# A minibinder on the surface of a methyltransferase

The surface this binder covers is a stretch of helices and loops, with a hydrophobic patch bordered by arginines and aspartates. It belongs to a SAM-dependent methyltransferase from Streptomyces buecherae, and the sequence may represent one domain of that protein. All structures and binding outcomes here come from computer models, not measurements.

Target sequence: MADQVAVRTAALDTALLEAAATGRTQVVPLACGMDARAYRLDWPAGTRVFQVDFEAVLDFRTRALRAAGASPRCEVVDVATDLREDWGAAFRAAGFDPTARTAWLAEGLVYGLPSVAADGLLDAISALSAPGSTLALDHGEDGELSRAARTAVSPDFTDLWRGGPRTDLDVWFRRGGWAPLIRDIGLVAVEYGRPTPKAFDPRRAGTGRRGWLIQAMRQPLPAGDVPQGLAGASAP

Starting binder, 70 residues: RELTKKDVLAIILRENFFPKDFSYMPPEDRKASLEVMKAFFNQFEKEFPDVEHEDWLEAKKKFKEIFKKE

Predicted structure:
């Protein structure tokens, strides 16, 4: 468990720092929880991190960081909202600029959502994303099904081992106008010099436990022909 | 708004609170990362002293060992 969390953390740190260094001045960890990247990563000058979660979570974070005397290493904007609702207004009220390139992070989130909620999340991200924005996430069966909502409410759905999108991930991203790069976490672990657990080794594929690290880029939309949203996206 | 024990468990289970190996980072960044993790750990202990979930208890053990080395 710890080695997989370390590999995921390292790969996502790198993805976000590279995105910020190449023109994404807005960084958004969705459902940020106890994400500390605003306080521990060396961000390029001018980076703003939008920390998004329920107000109670953000208030807890503030109390903890203040008690420790911690200072952020970039500008931080807290956005108290429920990602299951229409959260675009909360973002605009917080000073989010949808015409600027954004680096989105959805860590530990998408695989815990029912398919309708996962589709809605991607729709909302897409509507707020200028072309060249990036989306980094983890997905798949890492041995820990998300407990965000559905598994706690309906135990029968804990057997839905592929929470999140019902369609193929490549298709799901491309329908939203995103060009994905999908990597097996077991192979990424080898790149970091870490042992691959047999359950996640692609050469030994365990009992359906595959983990994915994904980076996707928002594609330009064709001029004028299709309404905004998933239905209109086309990639060259 | 008040965090419940269920909310605390949900935060832990999103894997952001499990002990992490930051050896891939430069030493100064590692120190900053551990200090912020310590801040969250201390605040959880202060506000939710009676949480007995297995994953939280395991995380506490691992955090205390990491903090001894630092």
């Amino acid at each position: 468990m710890a080695d997989q969390v370390a590999v995921r953390t390292a790969a996502l740190d790198t993805a976000l720092l590279e995105a910020a260094a190449t023109g994404r001045t807005q960084v958004v960890p969705l459902a940020c929880g106890m994400d500390a990247r605003a306080y521990r990563l060396d961000w390029p000058a001018g980076t703003r991190v939008f920390q998004v979660d329920f107000e109670a979570v953000l208030d807890f974070r503030t109390r903890a960081l203040r008690a420790a005397g911690a200072s952020p290493r970039c500008e931080v904007v807290d956005v108290a909202t429920d990602l299951r609702e229409d959260w675009g207004a909360a973002f605009r009220a917080a000073g989010f600029d949808p015409t600027a390139r954004t680096a989105w992070l959805a860590e530990g989130l998408v695989y815990g959502l029912p398919s309708v909620a996962a589709d809605g999340l991607l729709d909302a991200i897409s509507a707020l994303s200028a072309p060249g924005s990036t989306l980094a996430l983890d997905h798949g069966e890492d041995g820990e099904l998300s407990r965000a909502a559905r598994t706690a409410v309906s135990p029968d759905f804990t057997d839905l081992w592929r929470g999140g999108p019902r369609t193929d991930l490549d298709v799901w991203f491309r329908r939203g106008g995103w060009a994905p790069l999908i990597r097996d976490i077991g192979l990424v672990a080898v790149e970091y010099g870490r042992p691959t657990p047999k359950a996640f080794d692609p050469r030994r594929a365990g009992t359906g436990r595959r983990g994915w690290l994904i980076q996707a880029m928002r594609q330009p939309l064709p001029a004028g022909d299709v309404p905004q949203g998933l239905a209109g996206a086309s990639a060259p | 708004r008040e965090l419940t024990k269920k909310d605390v468990l949900a935060i832990i289970l999103r894997e952001n609170f499990f002990p992490k190996d930051f050896s891939y980072m430069p030493p100064e960044d590692r120190k900053a990362s551990l200090e912020v993790m310590k801040a969250f750990f201390n605040q959880f202990e202060k506000e939710f002293p009676d949480v007995e979930h297995e994953d939280w208890l395991e995380a506490k053990k691992k955090f205390k060992e990491i903090f001894k080395k630092e």

At the outset, the binder's helix 2 lays Phe40 and Phe44 against the target's Met34 and a helix carrying Phe60. Helix 1 also reaches Met34, and the loop between the binder's helices lies by the target's N-terminal helix. Each variant makes one edit to the best design so far.

## Helix 2 and the loop after it

Next to the starting design, the E35K variant is predicted to bind the target better. Glu35, in helix 2, has no steady contact, whereas Lys35 grazes the target's Ala68, Gly69 and Ala70. A target helix ends here, and since the C-terminal end of a helix carries partial negative charge, it may suit lysine better than glutamate. The edit is kept.

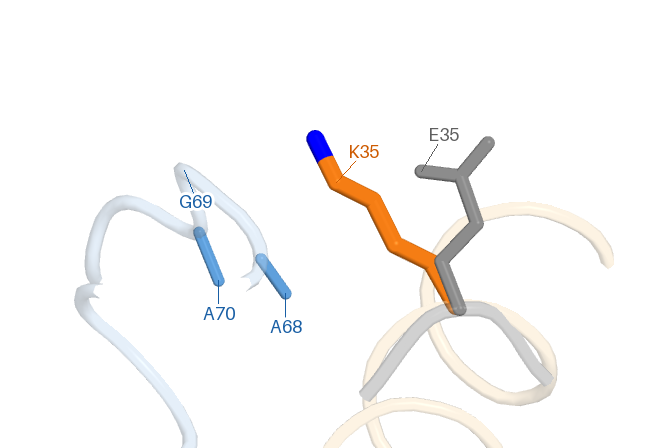
E35K, with the old side chain in gray, the new one in orange, and the target's Ala68, Gly69 and Ala70 in blue. Only one of the repeated predictions is pictured each time, with dashes for its possible hydrogen bonds; some don't hold up in repeat predictions, and the text doesn't count them.

Relative to the best design so far, F44Y makes a poorer predicted binder. Phe44, in helix 2, rests on the target's Met34 and Phe60, but Tyr44 keeps only Phe60, and the binder's Phe48 loses its own contact with that ring. A polar hydroxyl probably fits badly in this nonpolar setting. Phe44 stays.

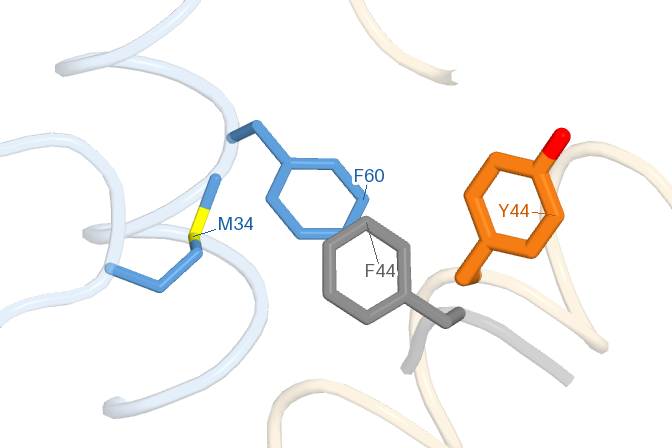
F44Y beside the target's Met34 and Phe60.

With V51S, the binder likely ranks above the best design so far. Neither valine nor serine at this loop position makes steady contact with the target, so the effect appears indirect. The pose shifts: the binder's Leu3 leaves the target's Ala56 and Phe60, while Lys5 settles on Ala56 and Leu9 on Val57 and Phe60. This seating of helix 1 may account for the gain, and Ser51 is carried forward alongside Lys35.

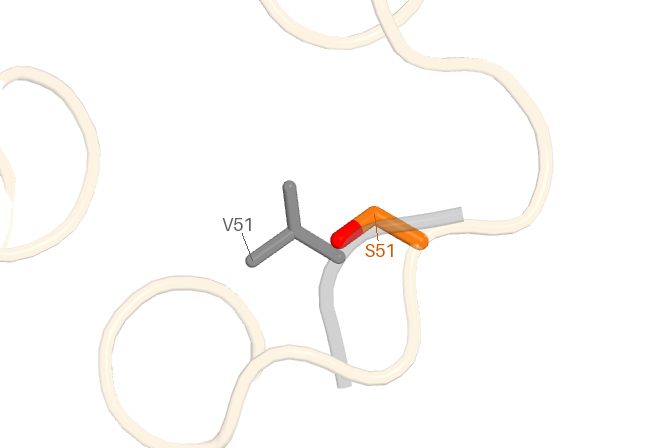
V51S, with the old binder overlaid on the new pose and no target residue near enough to draw.

## Helix 1 and the connecting loop

Next to the best design so far, the I11E variant is expected to bind worse. In the current pose, Ile11 of helix 1 lies on the target's Arg147 and Ala148. Glu11 instead meets Phe54 and Val57, close to the negative Asp53, in a shifted pose that costs the binder's Lys5 its contact with Ala56 and Leu9 its contact with Val57. Charge repulsion is a plausible cause, and the edit is dropped.

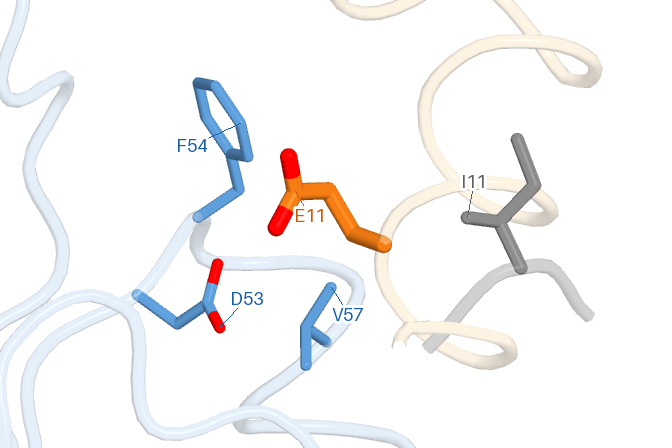
I11E near the target's Asp53, Phe54 and Val57, with the old binder overlaid on the new pose.

L13I makes a poorer predicted binder than the best design so far. Leu13, in helix 1, touches the target's Met34, whereas Ile13 touches Phe60. The two side chains are equal in size, but isoleucine branches nearer the backbone, so shape may matter here as well as hydrophobicity. Leu13 is retained.

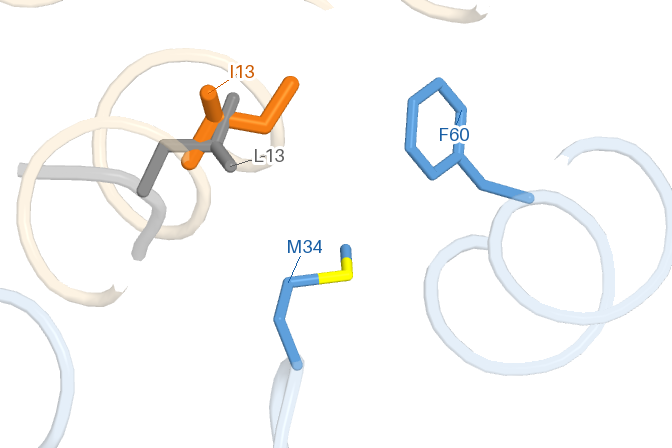
L13I with the target's Met34 and Phe60.

With F17E, the binder likely falls below the best design so far. Phe17, in the connecting loop, only brushes the target's Val5. Glu17 sits more firmly against it, but the pose moves and the binder's Lys5 and Leu9 lose their hold on Ala56, Val57 and Phe60. The phenylalanine may help organize the binder itself, and it stays.

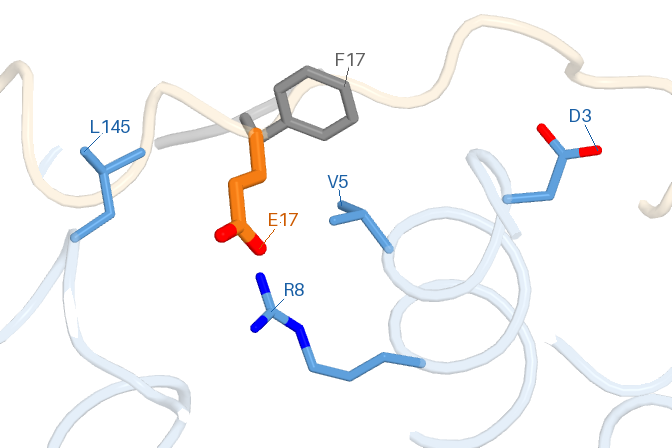
F17E near the target's Asp3, Val5 and Arg8.

Compared with the best design so far, the P19L variant binds worse in the model. Pro19, in the same loop, nestles against the target's Val5 and Ala6, while Leu19 just skims Val5. Farther away, the binder's Leu9 loses Val57 and Leu13 loses Met34. Proline restricts the backbone and may hold the loop in a useful shape, so the edit is set aside.

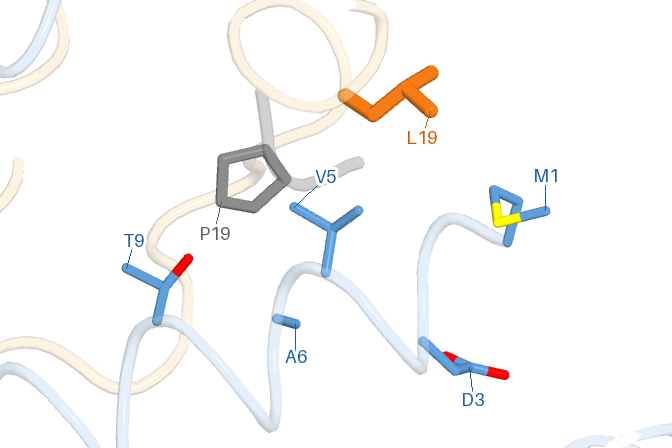
P19L by the target's Val5, Ala6 and Thr9.

Relative to the best design so far, E15V weakens predicted binding. Glu15, in helix 1, lies against the target's Arg147 and Ala148 and hydrogen-bonds to their backbone. Valine's side chain cannot form such bonds and makes only a glancing contact with Met34. The pose shifts, and the binder's Leu9 and Leu13 lose their hydrophobic partners, apparently with little in return. Glu15 remains.

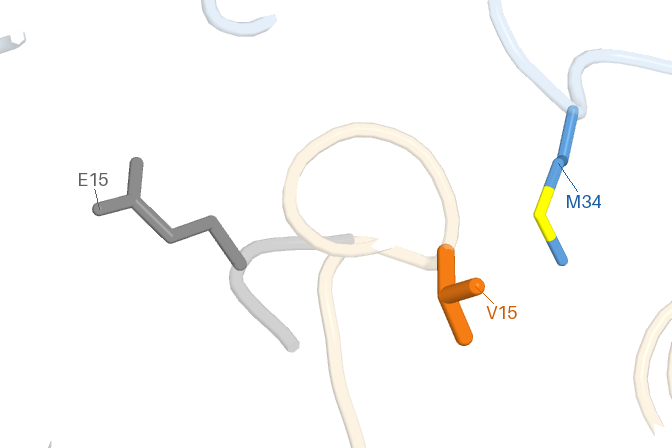
E15V near the target's Met34, with the old binder overlaid on the new pose.

With D21F, the binder likely ranks far below the best design so far. Asp21, in the connecting loop, forms a salt bridge with the target's Arg194 and a backbone hydrogen bond with Asp3. Phe21 trades both for contact with Ala6 and Thr9, and the changed pose pulls the binder's Lys5 and Leu9 off their sites. The charge pair probably helps position the loop, and Asp21 is kept.

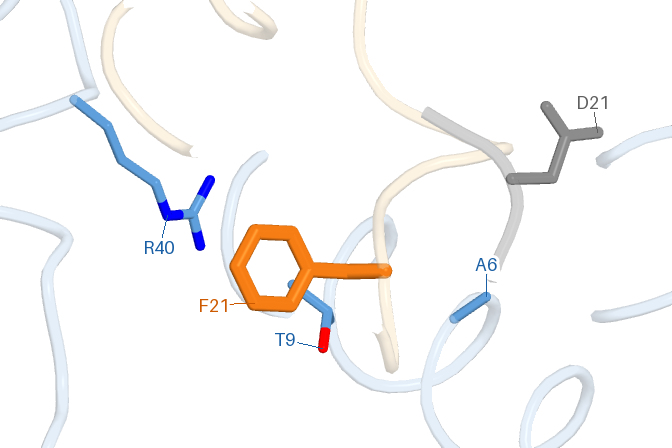
D21F with the target's Ala6, Thr9 and Arg40, the old binder overlaid on the new pose.

Next to the best design so far, the F17I variant is predicted to bind worse. Ile17 gives up phenylalanine's light touch on the target's Val5 and contacts Met34. Again the pose moves, with the binder's Ile11 and Ile12 taking over Val57 and Phe60 from Leu9. Hydrophobicity alone seems insufficient at this loop position, and the edit is discarded.

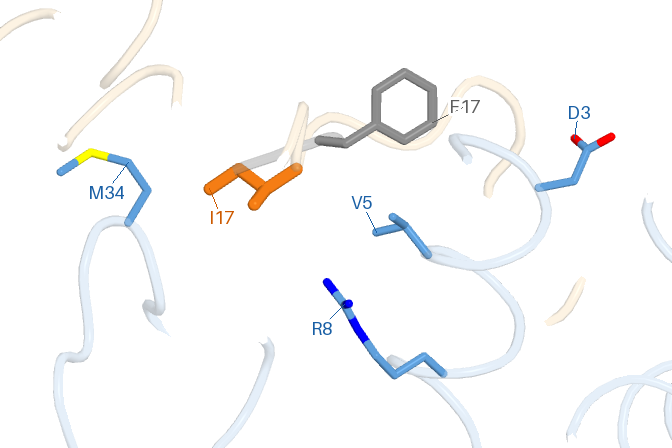
F17I among the target's Val5, Arg8 and Met34.

F17L makes a far poorer predicted binder than the best design so far. Leu17 also swaps the target's Val5 for Met34, and the binder's Asp21 ends up near the like-charged Asp3. All three replacements at position 17 dislodge the binder's Lys5 and Leu9, suggesting that the aromatic ring supports the pose despite scarcely meeting the target. Phe17 stays.

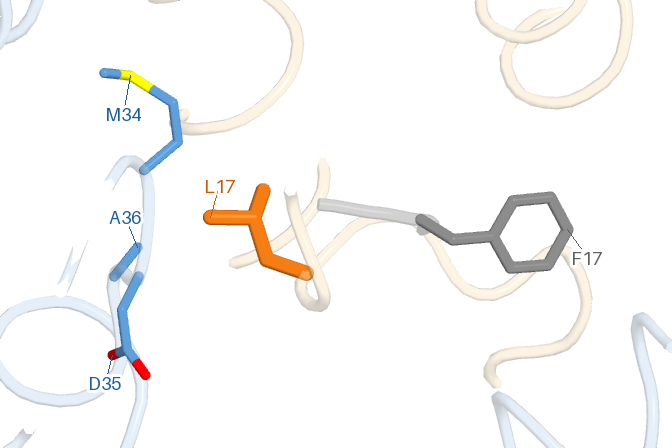
F17L by the target's Met34, Asp35 and Ala36, with the old binder overlaid on the new pose.

## The faces of the two helices

With F44Q, the binder likely ranks far below the best design so far. Phe44 in helix 2 now rests on the target's Phe60, but with glutamine the model finds no reliable pose, so no new contacts can be described. Taken with the tyrosine variant, this suggests a need for a wholly nonpolar side chain. The edit is dropped.

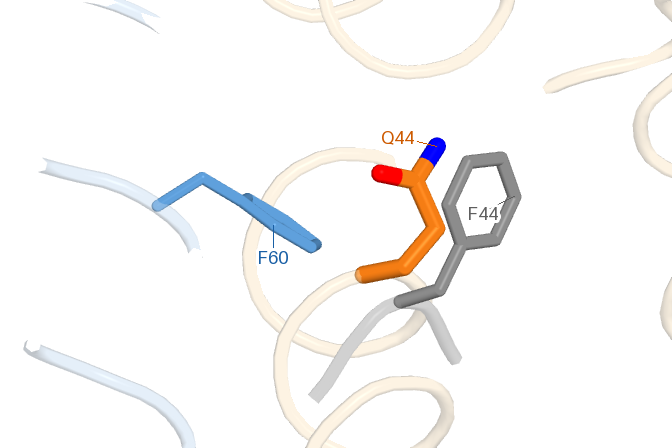
F44Q with the target's Phe60.

Next to the best design so far, the I11N variant is expected to bind about equally well. Asn11 keeps only a faint contact with the target's Arg147, where Ile11 covers both Arg147 and Ala148. That packing thus seems dispensable, and the earlier trouble with glutamate more likely reflects charge than lost hydrophobicity. With no gain, Ile11 remains.

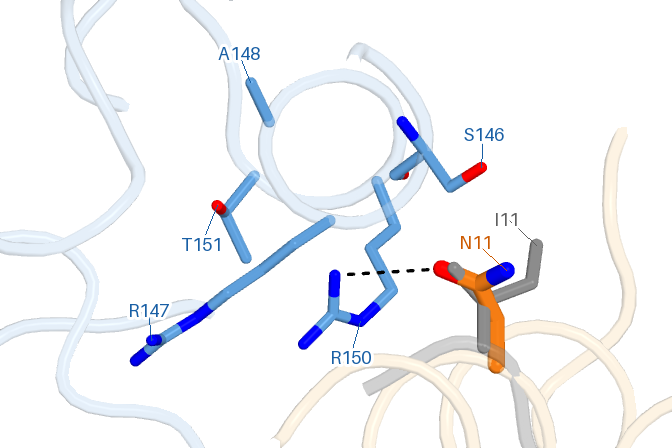
I11N near the target's Arg147, Ala148 and Thr151.

Relative to the best design so far, R14H makes a much poorer predicted binder. Arg14, in helix 1, sits near the target's Arg147, a seemingly unfavorable pairing. His14 contacts Leu160 instead, but the pose shifts, the binder's Lys5 and Leu9 lose their contacts, and its Glu15 approaches the target's Asp53. These changes appear to outweigh any relief from repulsion, so Arg14 stays.

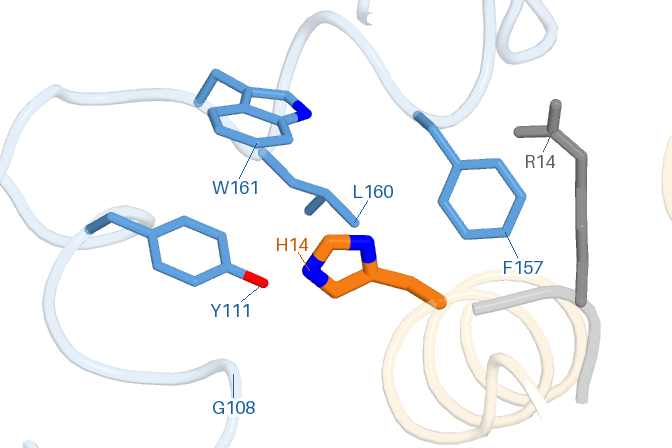
R14H near the target's Phe157, Leu160 and Trp161, with the old binder overlaid on the new pose.

With D29Q, the binder likely ranks above the best design so far. Asp29, early in helix 2, forms a salt bridge with the target's Arg73. The longer, neutral Gln29 lies against Arg40 and Leu41 instead. Exposed salt bridges are often worth little, and the binder's Glu28 can also pair with Arg73, so the new packing may be the better bargain. Gln29 joins Lys35 and Ser51.

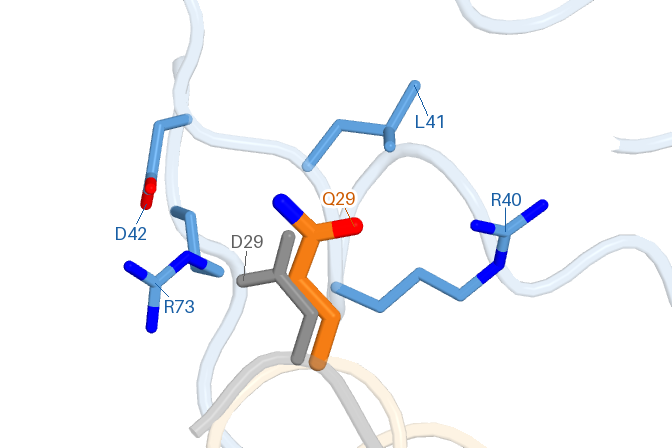
D29Q with the target's Arg40, Leu41, Asp42 and Arg73.

Compared with the best design so far, the E28S variant binds about equally well in the model. Glu28, in helix 2, has a salt bridge to the target's Arg73, which Ser28 replaces with a backbone hydrogen bond to the same residue. An acidic partner for Arg73 therefore appears optional. The edit is not adopted.

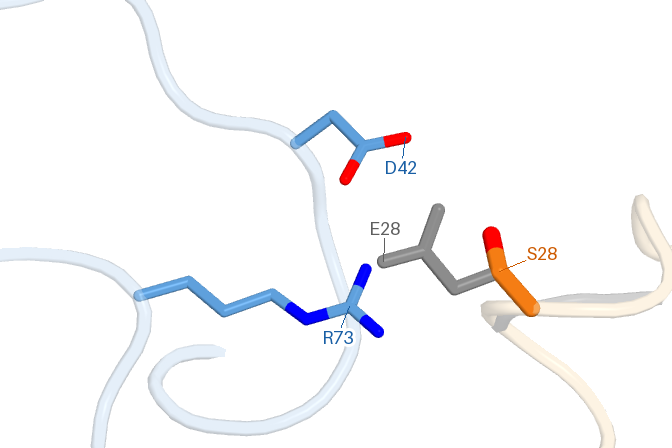
E28S beside the target's Asp42 and Arg73.

Relative to the best design so far, E15I gives a roughly equivalent predicted binder. In this design, Glu15 of helix 1 no longer has a steady contact. Ile15 reaches the target's Met34 and Phe60, but in the shifted pose the binder's Leu9 leaves Phe60 and Ile12 leaves Gly33 and Met34. Gains and losses may cancel. Valine made less contact and replaced a hydrogen-bonded glutamate, which may explain its poorer showing. Glu15 is kept.

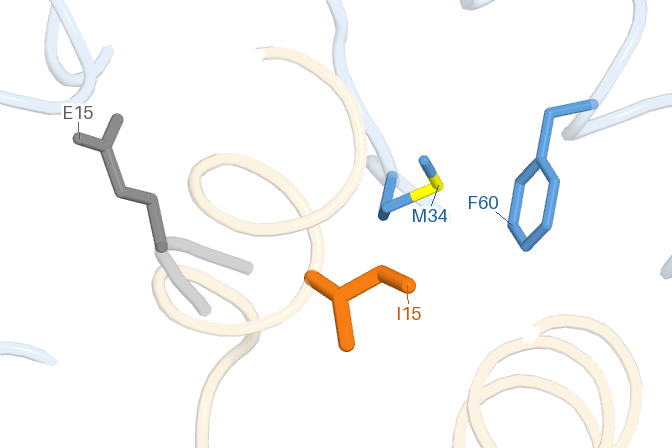
E15I with the target's Met34 and Phe60, the old binder overlaid on the new pose.

## The whole interface

The best design overall is D29Q+E35K+V51S. It is predicted to bind far better than the starting design, with a confidently modeled interface.

Final binder: RELTKKDVLAIILRENFFPKDFSYMPPEQRKASLKVMKAFFNQFEKEFPDSEHEDWLEAKKKFKEIFKKE

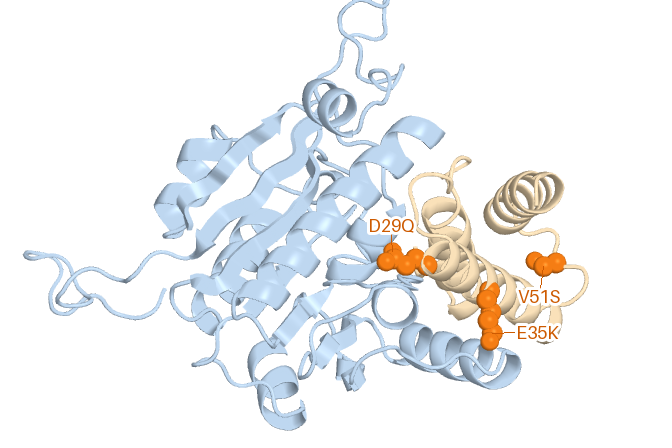
The final complex, with the target in pale blue, the binder in pale orange and the side chains changed from the start as orange spheres.

The predictions favor nonpolar cover for the target's Met34, Val57 and Phe60. The binder's Leu9, Ile12 and Leu13 supply it from helix 1, and Phe40 and Phe44 from helix 2, with Val36 extending the contact to Ala36, Tyr39 and Leu65. Of these positions, only 13 and 44 are tested, and they favor leucine and phenylalanine. In the connecting loop, the models prefer an aromatic ring at 17, proline at 19 against the target's Val5, and an acid at 21 to pair with Arg194.

Around the edge, they favor glutamine at binder position 29 against the target's Arg40 and Leu41, lysine at 35 by Ala70, arginine at 14, and serine at 51, away from the target. Positions 11 and 28 tolerate small, neutral polar residues. The predictions argue against polar groups at 44, negative charge near the target's Asp53, and, in most cases, edits that pull the binder's Lys5 and Leu9 away from Ala56, Val57 and Phe60.